Researcher: What is the target, and what are the two sequences?

Modeller: The target is a DUF1018 domain-containing protein from Methylococcaceae, possibly one domain of a longer chain; "DUF" marks a family of unknown function. The binder is a 92-residue helical minibinder. Structures and verdicts alike are computed: each call on binding comes from how good the interface looks in a predicted model, not from an experiment.

Target sequence: MKHPKVDNRNRYYRQLQVGKEQLCWDDEFYYGIWLPLQGAILKNGKYSASTLSIGQLSQAVEKMKASGFKPTSKRKFTHDNKDWRAPRIAKINALWCALADAGKVEDKSQAACEAWCKKYTKKDRLQWSQSAQLNQCIEQLKQWAGRVGVKLEESQ
Starting binder, the first template: NKEEERRAFEILIRLLRYLAKRQGEKAKKSEMQEAIDTLEENYYNPPNKKEFKKIFSFLSKRDKKMLIPFLREMAEKHPEFFKILLKLFQEQ

In silico complex, binder last:
């Protein structure tokens, strides 16, 4: 079973590394002092962000922001193609369109796709969904396509 | 709680040693390191005010900016030790 935490953790790790760079923290401070303060424990002789819980990672990023870190994720609700969700949403749309072209879906529109996905995302818009919910939509659409013999998508 | 307070103290010692290494004056560095060694060997509740006062007196404005958020957070979590220390720090 795929854990939604995997995708969220990688986003936090990237934010921490960018924050360390923006704040000009050297390795001795970041790894030896700051991470243990956030609750990191020794793993193979190093304090690592990988030992932090999701809650600790979230709080750590907030503390970096309070120290002056300005993450690029301040991009807004206008969901351009550089959003991390964009590749997954594009794949969902491609699978939906492939099913519609094969006659298995009557309404090809993105609105119909979002309505179908809502049982997994719990959101009206794909742009508001979490990574795990989008991945679940992709998996369910792939399974459906497999059952009905649609093989136009090659990007596994 | 008591184990967590001791861990917080150990991290404080690491932070103080980090700041001591960054002192440009050799005499200040040596005096800070001696005081830190004394603190590490003699953890007490309440805090050893003499040694902490000495260390805090050597801190630059930049160093104090690094230390104050740590002391405030720890004073909320471990008030018996760190509230005393925070008050001492603010009196400098």
């Amino acid at each position: 079973m795929k854990h939604p935490k995997v995708d969220n953790r990688n986003r936090y790790y990237r934010q921490l590394q960018v924050g360390k760079e923006q704040l000009c923290w050297d390795d001795e401070f970041y790894y030896g002092i700051w991470l243990p303060l956030q609750g990191a424990i020794l793993k193979n002789g190093k304090y690592s962000a990988s030992t932090l819980s999701i809650g600790q990672l979230s709080q750590a990023v907030e503390k970096m922001k309070a120290s002056g870190f300005k993450p690029t994720s301040k991009r807004k609700f206008t969901h351009d193609n550089k959003d991390w969700r964009a590749p997954r949403i594009a794949k969902i749309n491609a699978l939906w369109c492939a099913l519609a072209d094969a006659g298995k879906v009557e309404d090809k529109s993105q609105a119909a796709c979002e309505a179908w996905c809502k049982k997994y995302t719990k959101k009206d818009r794909l742009q508001w969904s979490q990574s795990a919910q989008l991945n679940q939509c992709i998996e369910q659409l792939k399974q459906w396509a497999g059952r009905v013999g649609v093989k136009l998508e090659e990007s596994q | 709680n008591k184990e967590e307070e001791r861990r917080a103290f150990e991290i404080l010692i690491r932070l103080l040693r980090y700041l001591a290494k960054r002192q440009g004056e050799k005499a200040k560095k040596s005096e800070m390191q001696e005081a830190i060694d004394t603190l590490e060997e003699n953890y007490y509740n309440p805090p050893n005010k003499k040694e902490f006062k000495k260390i805090f007196s050597f801190l630059s404005k930049r160093d104090k900016k690094m230390l104050i958020p740590f002391l405030r957070e720890m004073a909320e979590k471990h008030p018996e030790f760190f509230k005393i220390l925070l008050k001492l720090f603010q009196e400098q």

Researcher: What does the site look like?

Modeller: It centres on a target helix with a greasy face, Phe29, Ile33, Pro36 and Leu37. Acidic Asp26 and Glu28 lie at one end, and Tyr47 and basic Lys63 are nearby. The binder covers it with helices 1 and 4.

Researcher: The first design has two helix 1 mutations, arginine 14 to isoleucine and lysine 21 to aspartate. In the template, Arg14 hydrogen-bonds to and packs against the target's Tyr47, while Lys21 forms a salt bridge with the target's Glu28. What happens?

Modeller: Together they are predicted to destabilize the complex severely, so the template stays. Neither new side chain gets a placement the model trusts. Charge is a likely factor, since aspartate brings a negative group towards Glu28.

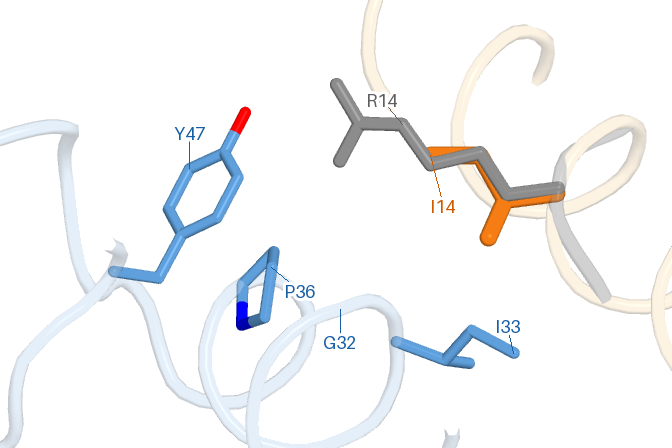
Arginine 14 to isoleucine, old side chain gray and new one orange, laid onto the template's pose beside the target's Gly32, Ile33, Pro36 and Tyr47 in blue. Only one of the repeated predictions is pictured each time, with dashes for its possible hydrogen bonds; some don't hold up in repeat predictions, and the text doesn't count them.

Researcher: Next, arginine 14 to tyrosine with leucine 15 to isoleucine. Leu15, also on helix 1, packs on the target's Phe29 and Ile33. Does an aromatic suit position 14?

Modeller: Not in this pairing: the design ranks far worse and is dropped. The model is unsure where either residue goes. Tyrosine lacks arginine's positive charge, which may matter, but the leucine change could equally be to blame.

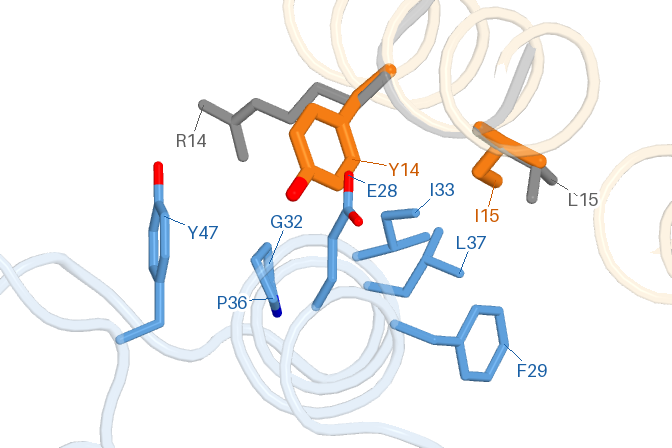
Arginine 14 to tyrosine and leucine 15 to isoleucine, laid onto the template's pose, with the target's Glu28, Phe29, Gly32, Ile33, Pro36, Leu37 and Tyr47.

Researcher: The third design combines isoleucine 11 to valine, tyrosine 18 to glutamate, methionine 66 to tyrosine and glutamate 73 to arginine. On helix 1, Ile11 packs on the target's Pro36 and Leu37, and Tyr18 hydrogen-bonds to Asp26 and packs around Glu28, Phe29 and Ile33. On helix 4, Met66 packs on Phe29 and Glu73 pairs with Lys63.

Modeller: Predicted binding is far weaker, and the template is unchanged. No reliable contacts can be read for the four. Two of them probably set like charges together: glutamate 18 near the target's Asp26 and Glu28, and arginine 73 near its Lys63.

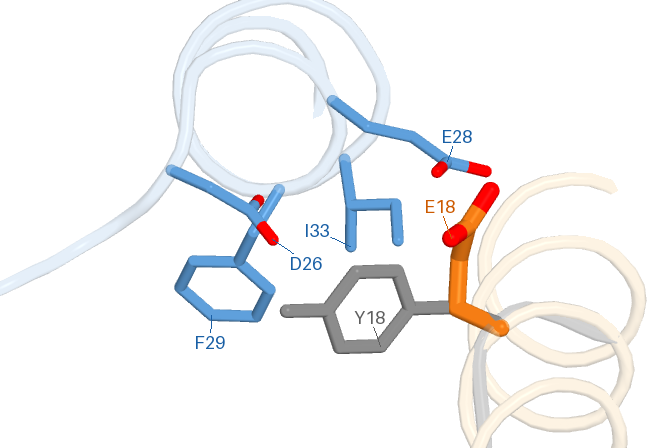
Tyrosine 18 to glutamate, laid onto the template's pose, beside the target's Asp26, Glu28, Phe29 and Ile33.

Researcher: What about arginine 14 to leucine with phenylalanine 70 to tyrosine? Phe70, on helix 4, packs on the target's Leu37.

Modeller: This pair is predicted to be very harmful, and it isn't kept. Again the model can't settle either side chain. Tyrosine's hydroxyl may sit poorly against nonpolar Leu37, though the share of each mutation is unknown.

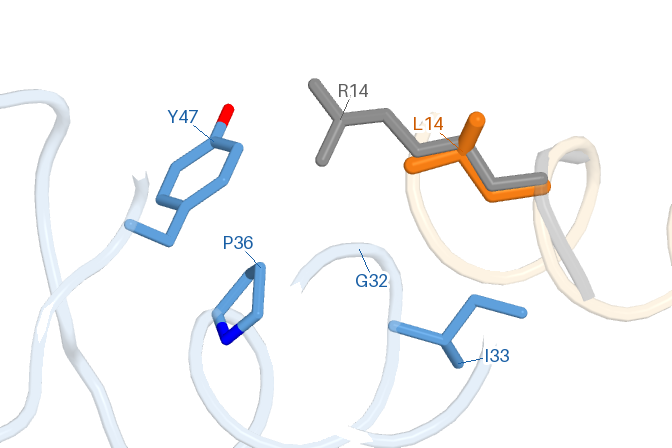
Arginine 14 to leucine, laid onto the template's pose, with the target's Gly32, Ile33, Pro36 and Tyr47.

Researcher: Now four on helix 1: arginine 7 to serine, isoleucine 11 to asparagine, leucine 15 to alanine and lysine 21 to asparagine. Arg7 hydrogen-bonds to the backbone of the target's Ala40; the other three have the contacts already described.

Modeller: The design ranks far worse, so the template holds. None of the replacements has a dependable position. The set removes nonpolar bulk facing the target's greasy helix and two positive charges, a plausible joint cause.

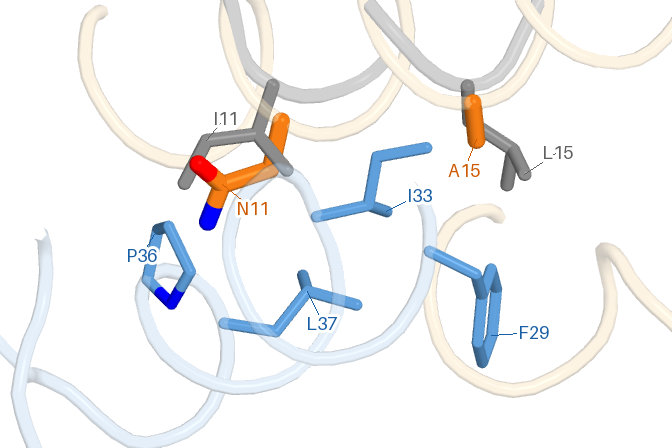
Isoleucine 11 to asparagine and leucine 15 to alanine, laid onto the template's pose, near the target's Phe29, Ile33, Pro36 and Leu37.

Researcher: Then a single mutation, phenylalanine 70 to isoleucine, where the old ring packs on the target's Leu37.

Modeller: It is predicted to be helpful, and the design becomes the new template. Ile70 packs on both Phe29 and Leu37, and the binder's Glu73 now packs on Leu37 too. A smaller nonpolar side chain seems to fit better here.

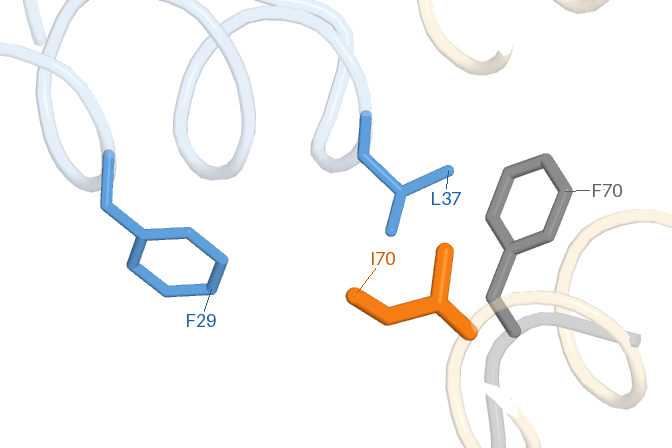
Phenylalanine 70 to isoleucine, with the target's Phe29 and Leu37.

Researcher: On that template, take isoleucine 11 to threonine, leucine 15 to alanine, tyrosine 18 to glutamate and lysine 21 to leucine. Ile11 now packs on the target's Ile33 and Pro36; the others keep their earlier partners.

Modeller: Predicted binding drops sharply, and the template stays. The model commits to no position for any of the four. The group trades nonpolar bulk for smaller side chains and again puts an acid near Asp26 and Glu28, which probably repel it.

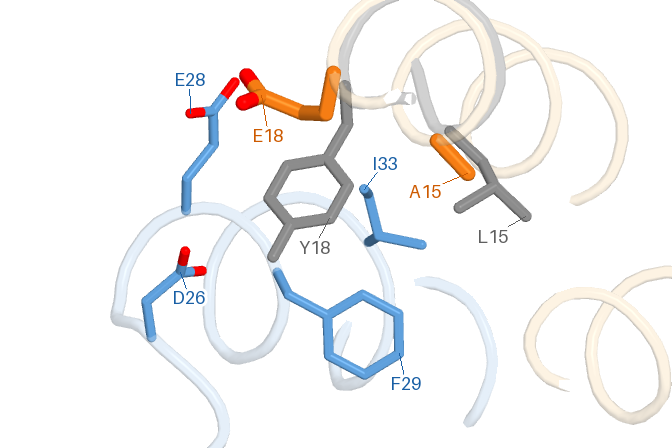
Tyrosine 18 to glutamate and leucine 15 to alanine, laid onto the template's pose, with the target's Asp26, Glu28, Phe29 and Ile33.

Researcher: And glutamate 73 to valine alone? Glu73 packs on the target's Leu37 and Lys63 and forms a salt bridge with that lysine.

Modeller: Alone, it is predicted to destabilize the complex strongly, and it is rejected. Val73 still packs on Leu37 and Lys63, but the salt bridge is gone. Valine has no polar group to offer the lysine, the likeliest reason.

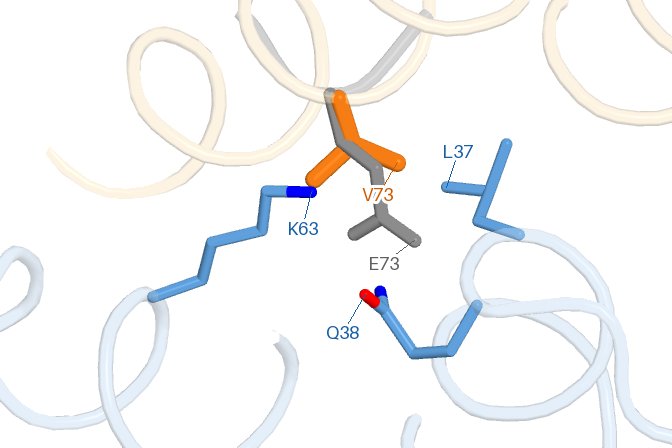
Glutamate 73 to valine, the old binder laid onto the new pose, with the target's Leu37, Gln38 and Lys63.

Researcher: Next, arginine 14 to alanine and lysine 77 to glutamate. Arg14 now hydrogen-bonds to the backbone of the target's Gly32 and packs on Tyr47. Lys77, in a loop, hydrogen-bonds to the backbone of Leu37.

Modeller: The pair is predicted to be harmless: the design ranks level with the template, which isn't replaced. Ala14 only grazes Ile33, and Glu77 has no lasting target contact. Apparently the contacts lost at both positions are dispensable.

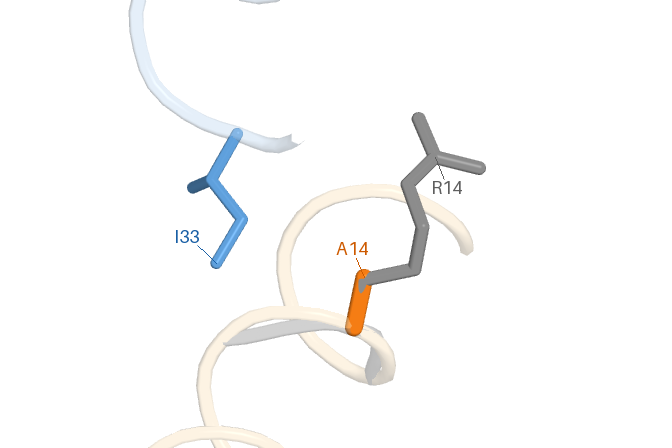
Arginine 14 to alanine, the old binder laid onto the new pose, with the target's Ile33.

Researcher: Try leucine 15 to valine, arginine 22 to lysine, glutamate 73 to leucine and lysine 77 to glycine. Arg22, on helix 1, forms salt bridges with the target's Asp26 and Glu28.

Modeller: This design ranks far worse, leaving the template as it is. All four new residues are poorly defined in the model. Leucine 73, like valine there, gives Lys63 no polar partner, which may contribute; the rest can't be untangled.

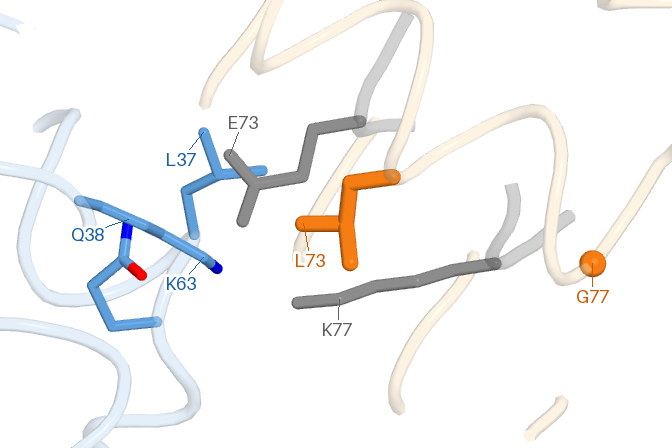
Glutamate 73 to leucine and lysine 77 to glycine, laid onto the template's pose, near the target's Leu37, Gln38 and Lys63.

Researcher: Now leucine 15 to tyrosine, tyrosine 18 to phenylalanine, methionine 66 to isoleucine and glutamate 73 to arginine, all at positions already introduced.

Modeller: The set is predicted to be highly harmful and is set aside. Its side chains have no trustworthy placement. Phenylalanine can't make tyrosine's hydrogen bond to the target's Asp26, and arginine 73 faces like-charged Lys63; either could play a part.

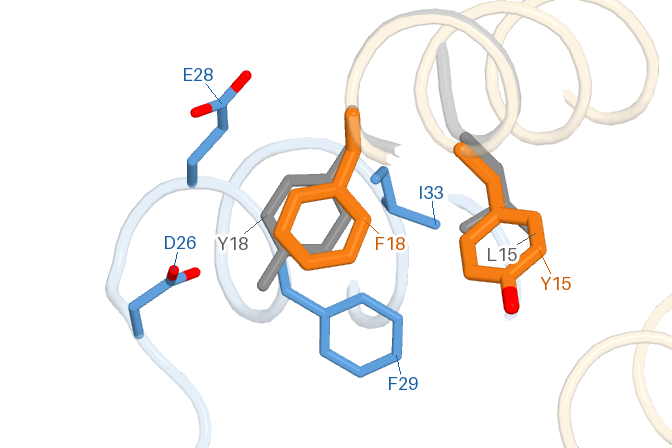
Tyrosine 18 to phenylalanine and leucine 15 to tyrosine, laid onto the template's pose, with the target's Asp26, Glu28, Phe29 and Ile33.

Researcher: Does position 70 tolerate something smaller still? This design has isoleucine 70 to alanine, with lysine 77 to histidine. Ile70 packs on the target's Phe29 and Leu37, and Lys77 bonds to the backbone of Leu37.

Modeller: Predicted binding is essentially unchanged, and the template remains. Ala70 makes only slight contact with Leu37, and His77 reaches nothing consistently. Arg7 regains its hydrogen bond to the backbone of the target's Ala40, which may offset some of the loss.

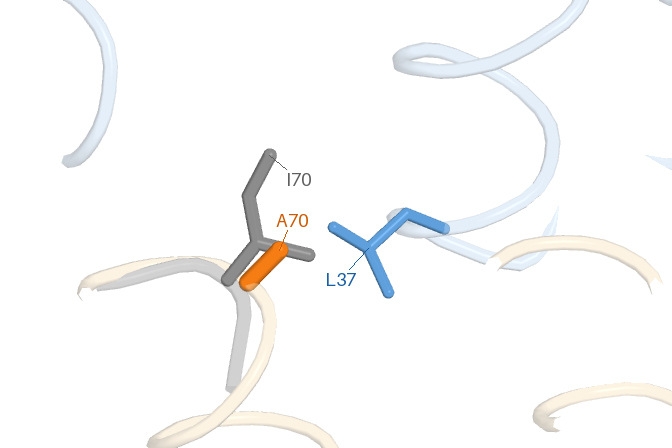
Isoleucine 70 to alanine, the old binder laid onto the new pose, with the target's Leu37.

Researcher: Consider methionine 66 to glutamine with lysine 77 to methionine. Met66 packs on the target's Phe29; Lys77 is as before.

Modeller: The pair is predicted to stabilize the complex, and both mutations carry into the new template. Gln66 still packs on Phe29, and Met77 packs on Leu37, nonpolar against nonpolar. Glu73 gains a hydrogen bond to the target's Gln38, while Arg22 loses its salt bridge with Asp26. The gain belongs to the pair.

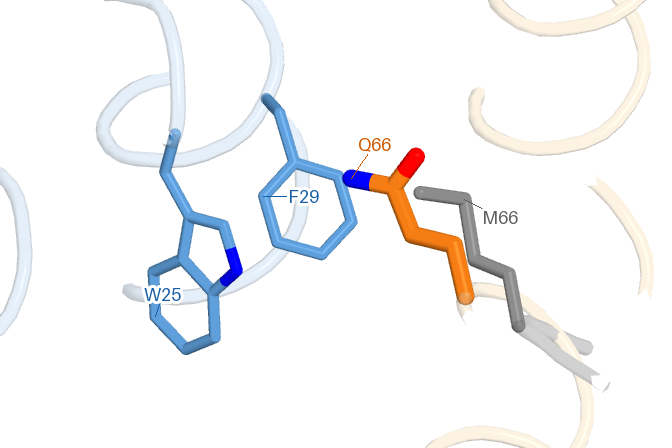
Methionine 66 to glutamine, with the target's Trp25 and Phe29.

Researcher: Next come glutamine 23 to valine, arginine 62 to serine, glutamate 73 to glutamine and proline 79 to serine. Only Glu73 has steady target contacts: packing on Leu37 and Lys63, a salt bridge with Lys63 and the bond to Gln38.

Modeller: The design ranks better and becomes the template with all four. Gln73 gives up the salt bridge but keeps the packing and the bond to Gln38. The binder's Glu76 now pairs with Lys63, probably compensating for the lost charge. Pro69 packs on the target's Ser67, and Ser62 lightly meets Ala100, Val105 and Glu106. No single mutation can claim the gain.

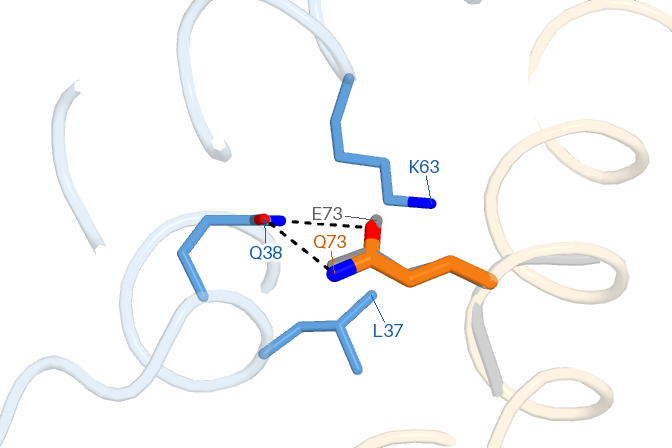
Glutamate 73 to glutamine, the old binder laid onto the new pose, with the target's Leu37, Gln38 and Lys63.

Researcher: What about asparagine 42 to alanine, in a loop with no steady target contact?

Modeller: Alone, it is predicted to weaken binding greatly, so the template stays. Ala42 touches nothing on the target either. Gln66 loses its packing on Phe29, but the contacts don't explain so large a drop.

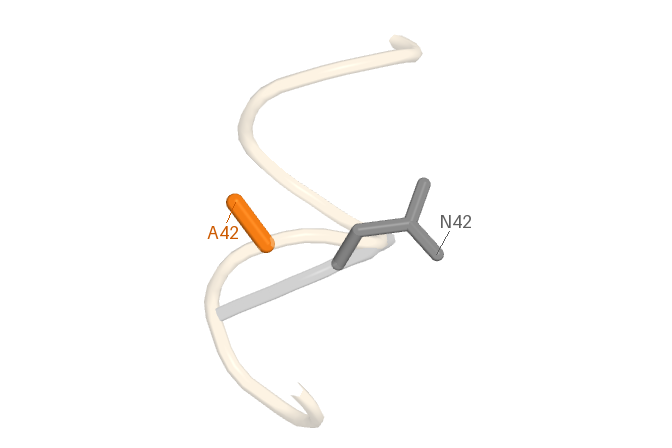
Asparagine 42 to alanine, with no target residue close enough to be drawn.

Researcher: Now glutamate 25 to asparagine, lysine 29 to arginine, glutamine 66 to leucine and glutamine 90 to lysine. Only Gln66 meets the target, at Phe29.

Modeller: The change is predicted to be neutral, and the template isn't replaced. Leu66 packs on Trp25 as well as Phe29, while the other three stay clear of the target. Extra nonpolar contact at 66 brings no visible benefit in this set.

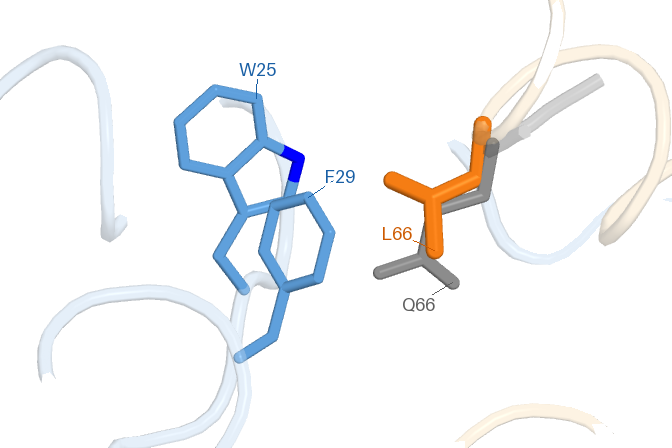
Glutamine 66 to leucine, with the target's Trp25 and Phe29.

Researcher: And leucine 15 to phenylalanine, lysine 21 to arginine, phenylalanine 56 to tyrosine and proline 69 to asparagine? Phe56, on helix 3, has no steady target contact; Pro69, on helix 4, packs on Ser67.

Modeller: The design ranks worse, and the template stands. Phe15 still packs on Phe29 and Ile33, and Arg21 keeps the salt bridge with Glu28. However, Asn69 hardly meets Ser67, and Ile11 no longer packs on Leu37. The bulkier ring at 15 may disturb its surroundings, but the set doesn't isolate it.

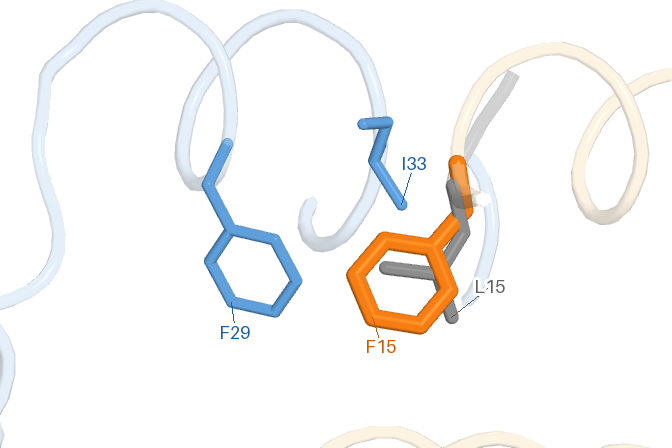
Leucine 15 to phenylalanine, with the target's Phe29 and Ile33.

Researcher: Which design finishes on top?

Modeller: The one with valine 23, serine 62, glutamine 66, isoleucine 70, glutamine 73, methionine 77 and serine 79. Its predicted binding is far stronger than the starting binder's.

Final binder: NKEEERRAFEILIRLLRYLAKRVGEKAKKSEMQEAIDTLEENYYNPPNKKEFKKIFSFLSKSDKKQLIPILRQMAEMHSEFFKILLKLFQEQ

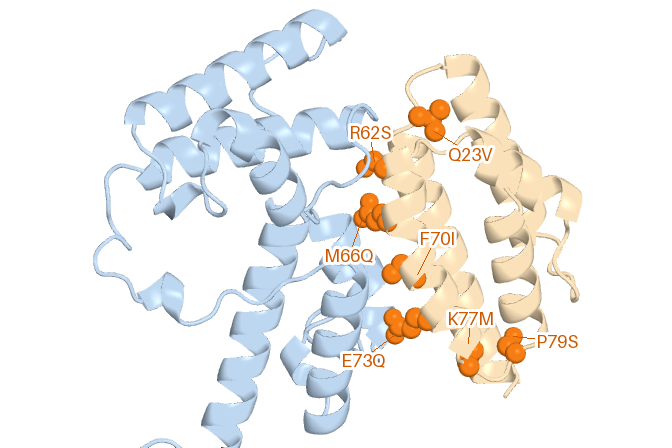
The whole final complex, target pale blue and binder pale orange, with side chains that differ from the start as orange spheres.

Researcher: So what does this target want from a binder?

Modeller: The predictions favor a nonpolar stripe on helix 1, Ile11 and Leu15, against the target's Phe29, Ile33, Pro36 and Leu37. Every replacement seen at either position sits in a losing set, though never alone. They also favor Tyr18, which combines packing with a bond to Asp26, and a positive residue at 21 for Glu28. Avoid acids at 18 and 21.

On helix 4, position 70 prefers isoleucine to phenylalanine, the clearest single-mutation gain. Position 73 wants a polar side chain that can serve Gln38 or Lys63: valine alone is predicted to be very harmful, and arginine and leucine appear only in losing sets. Glutamine works there alongside Glu76.

Other positions look more forgiving. Position 66 accepts glutamine or leucine, and 77 can vary, with methionine in a winning pair. Arg14 seems dispensable, since alanine is tolerated, yet larger nonpolar or aromatic replacements occur only in losing pairs. Finally, leave Asn42 alone, even though its contacts don't say why.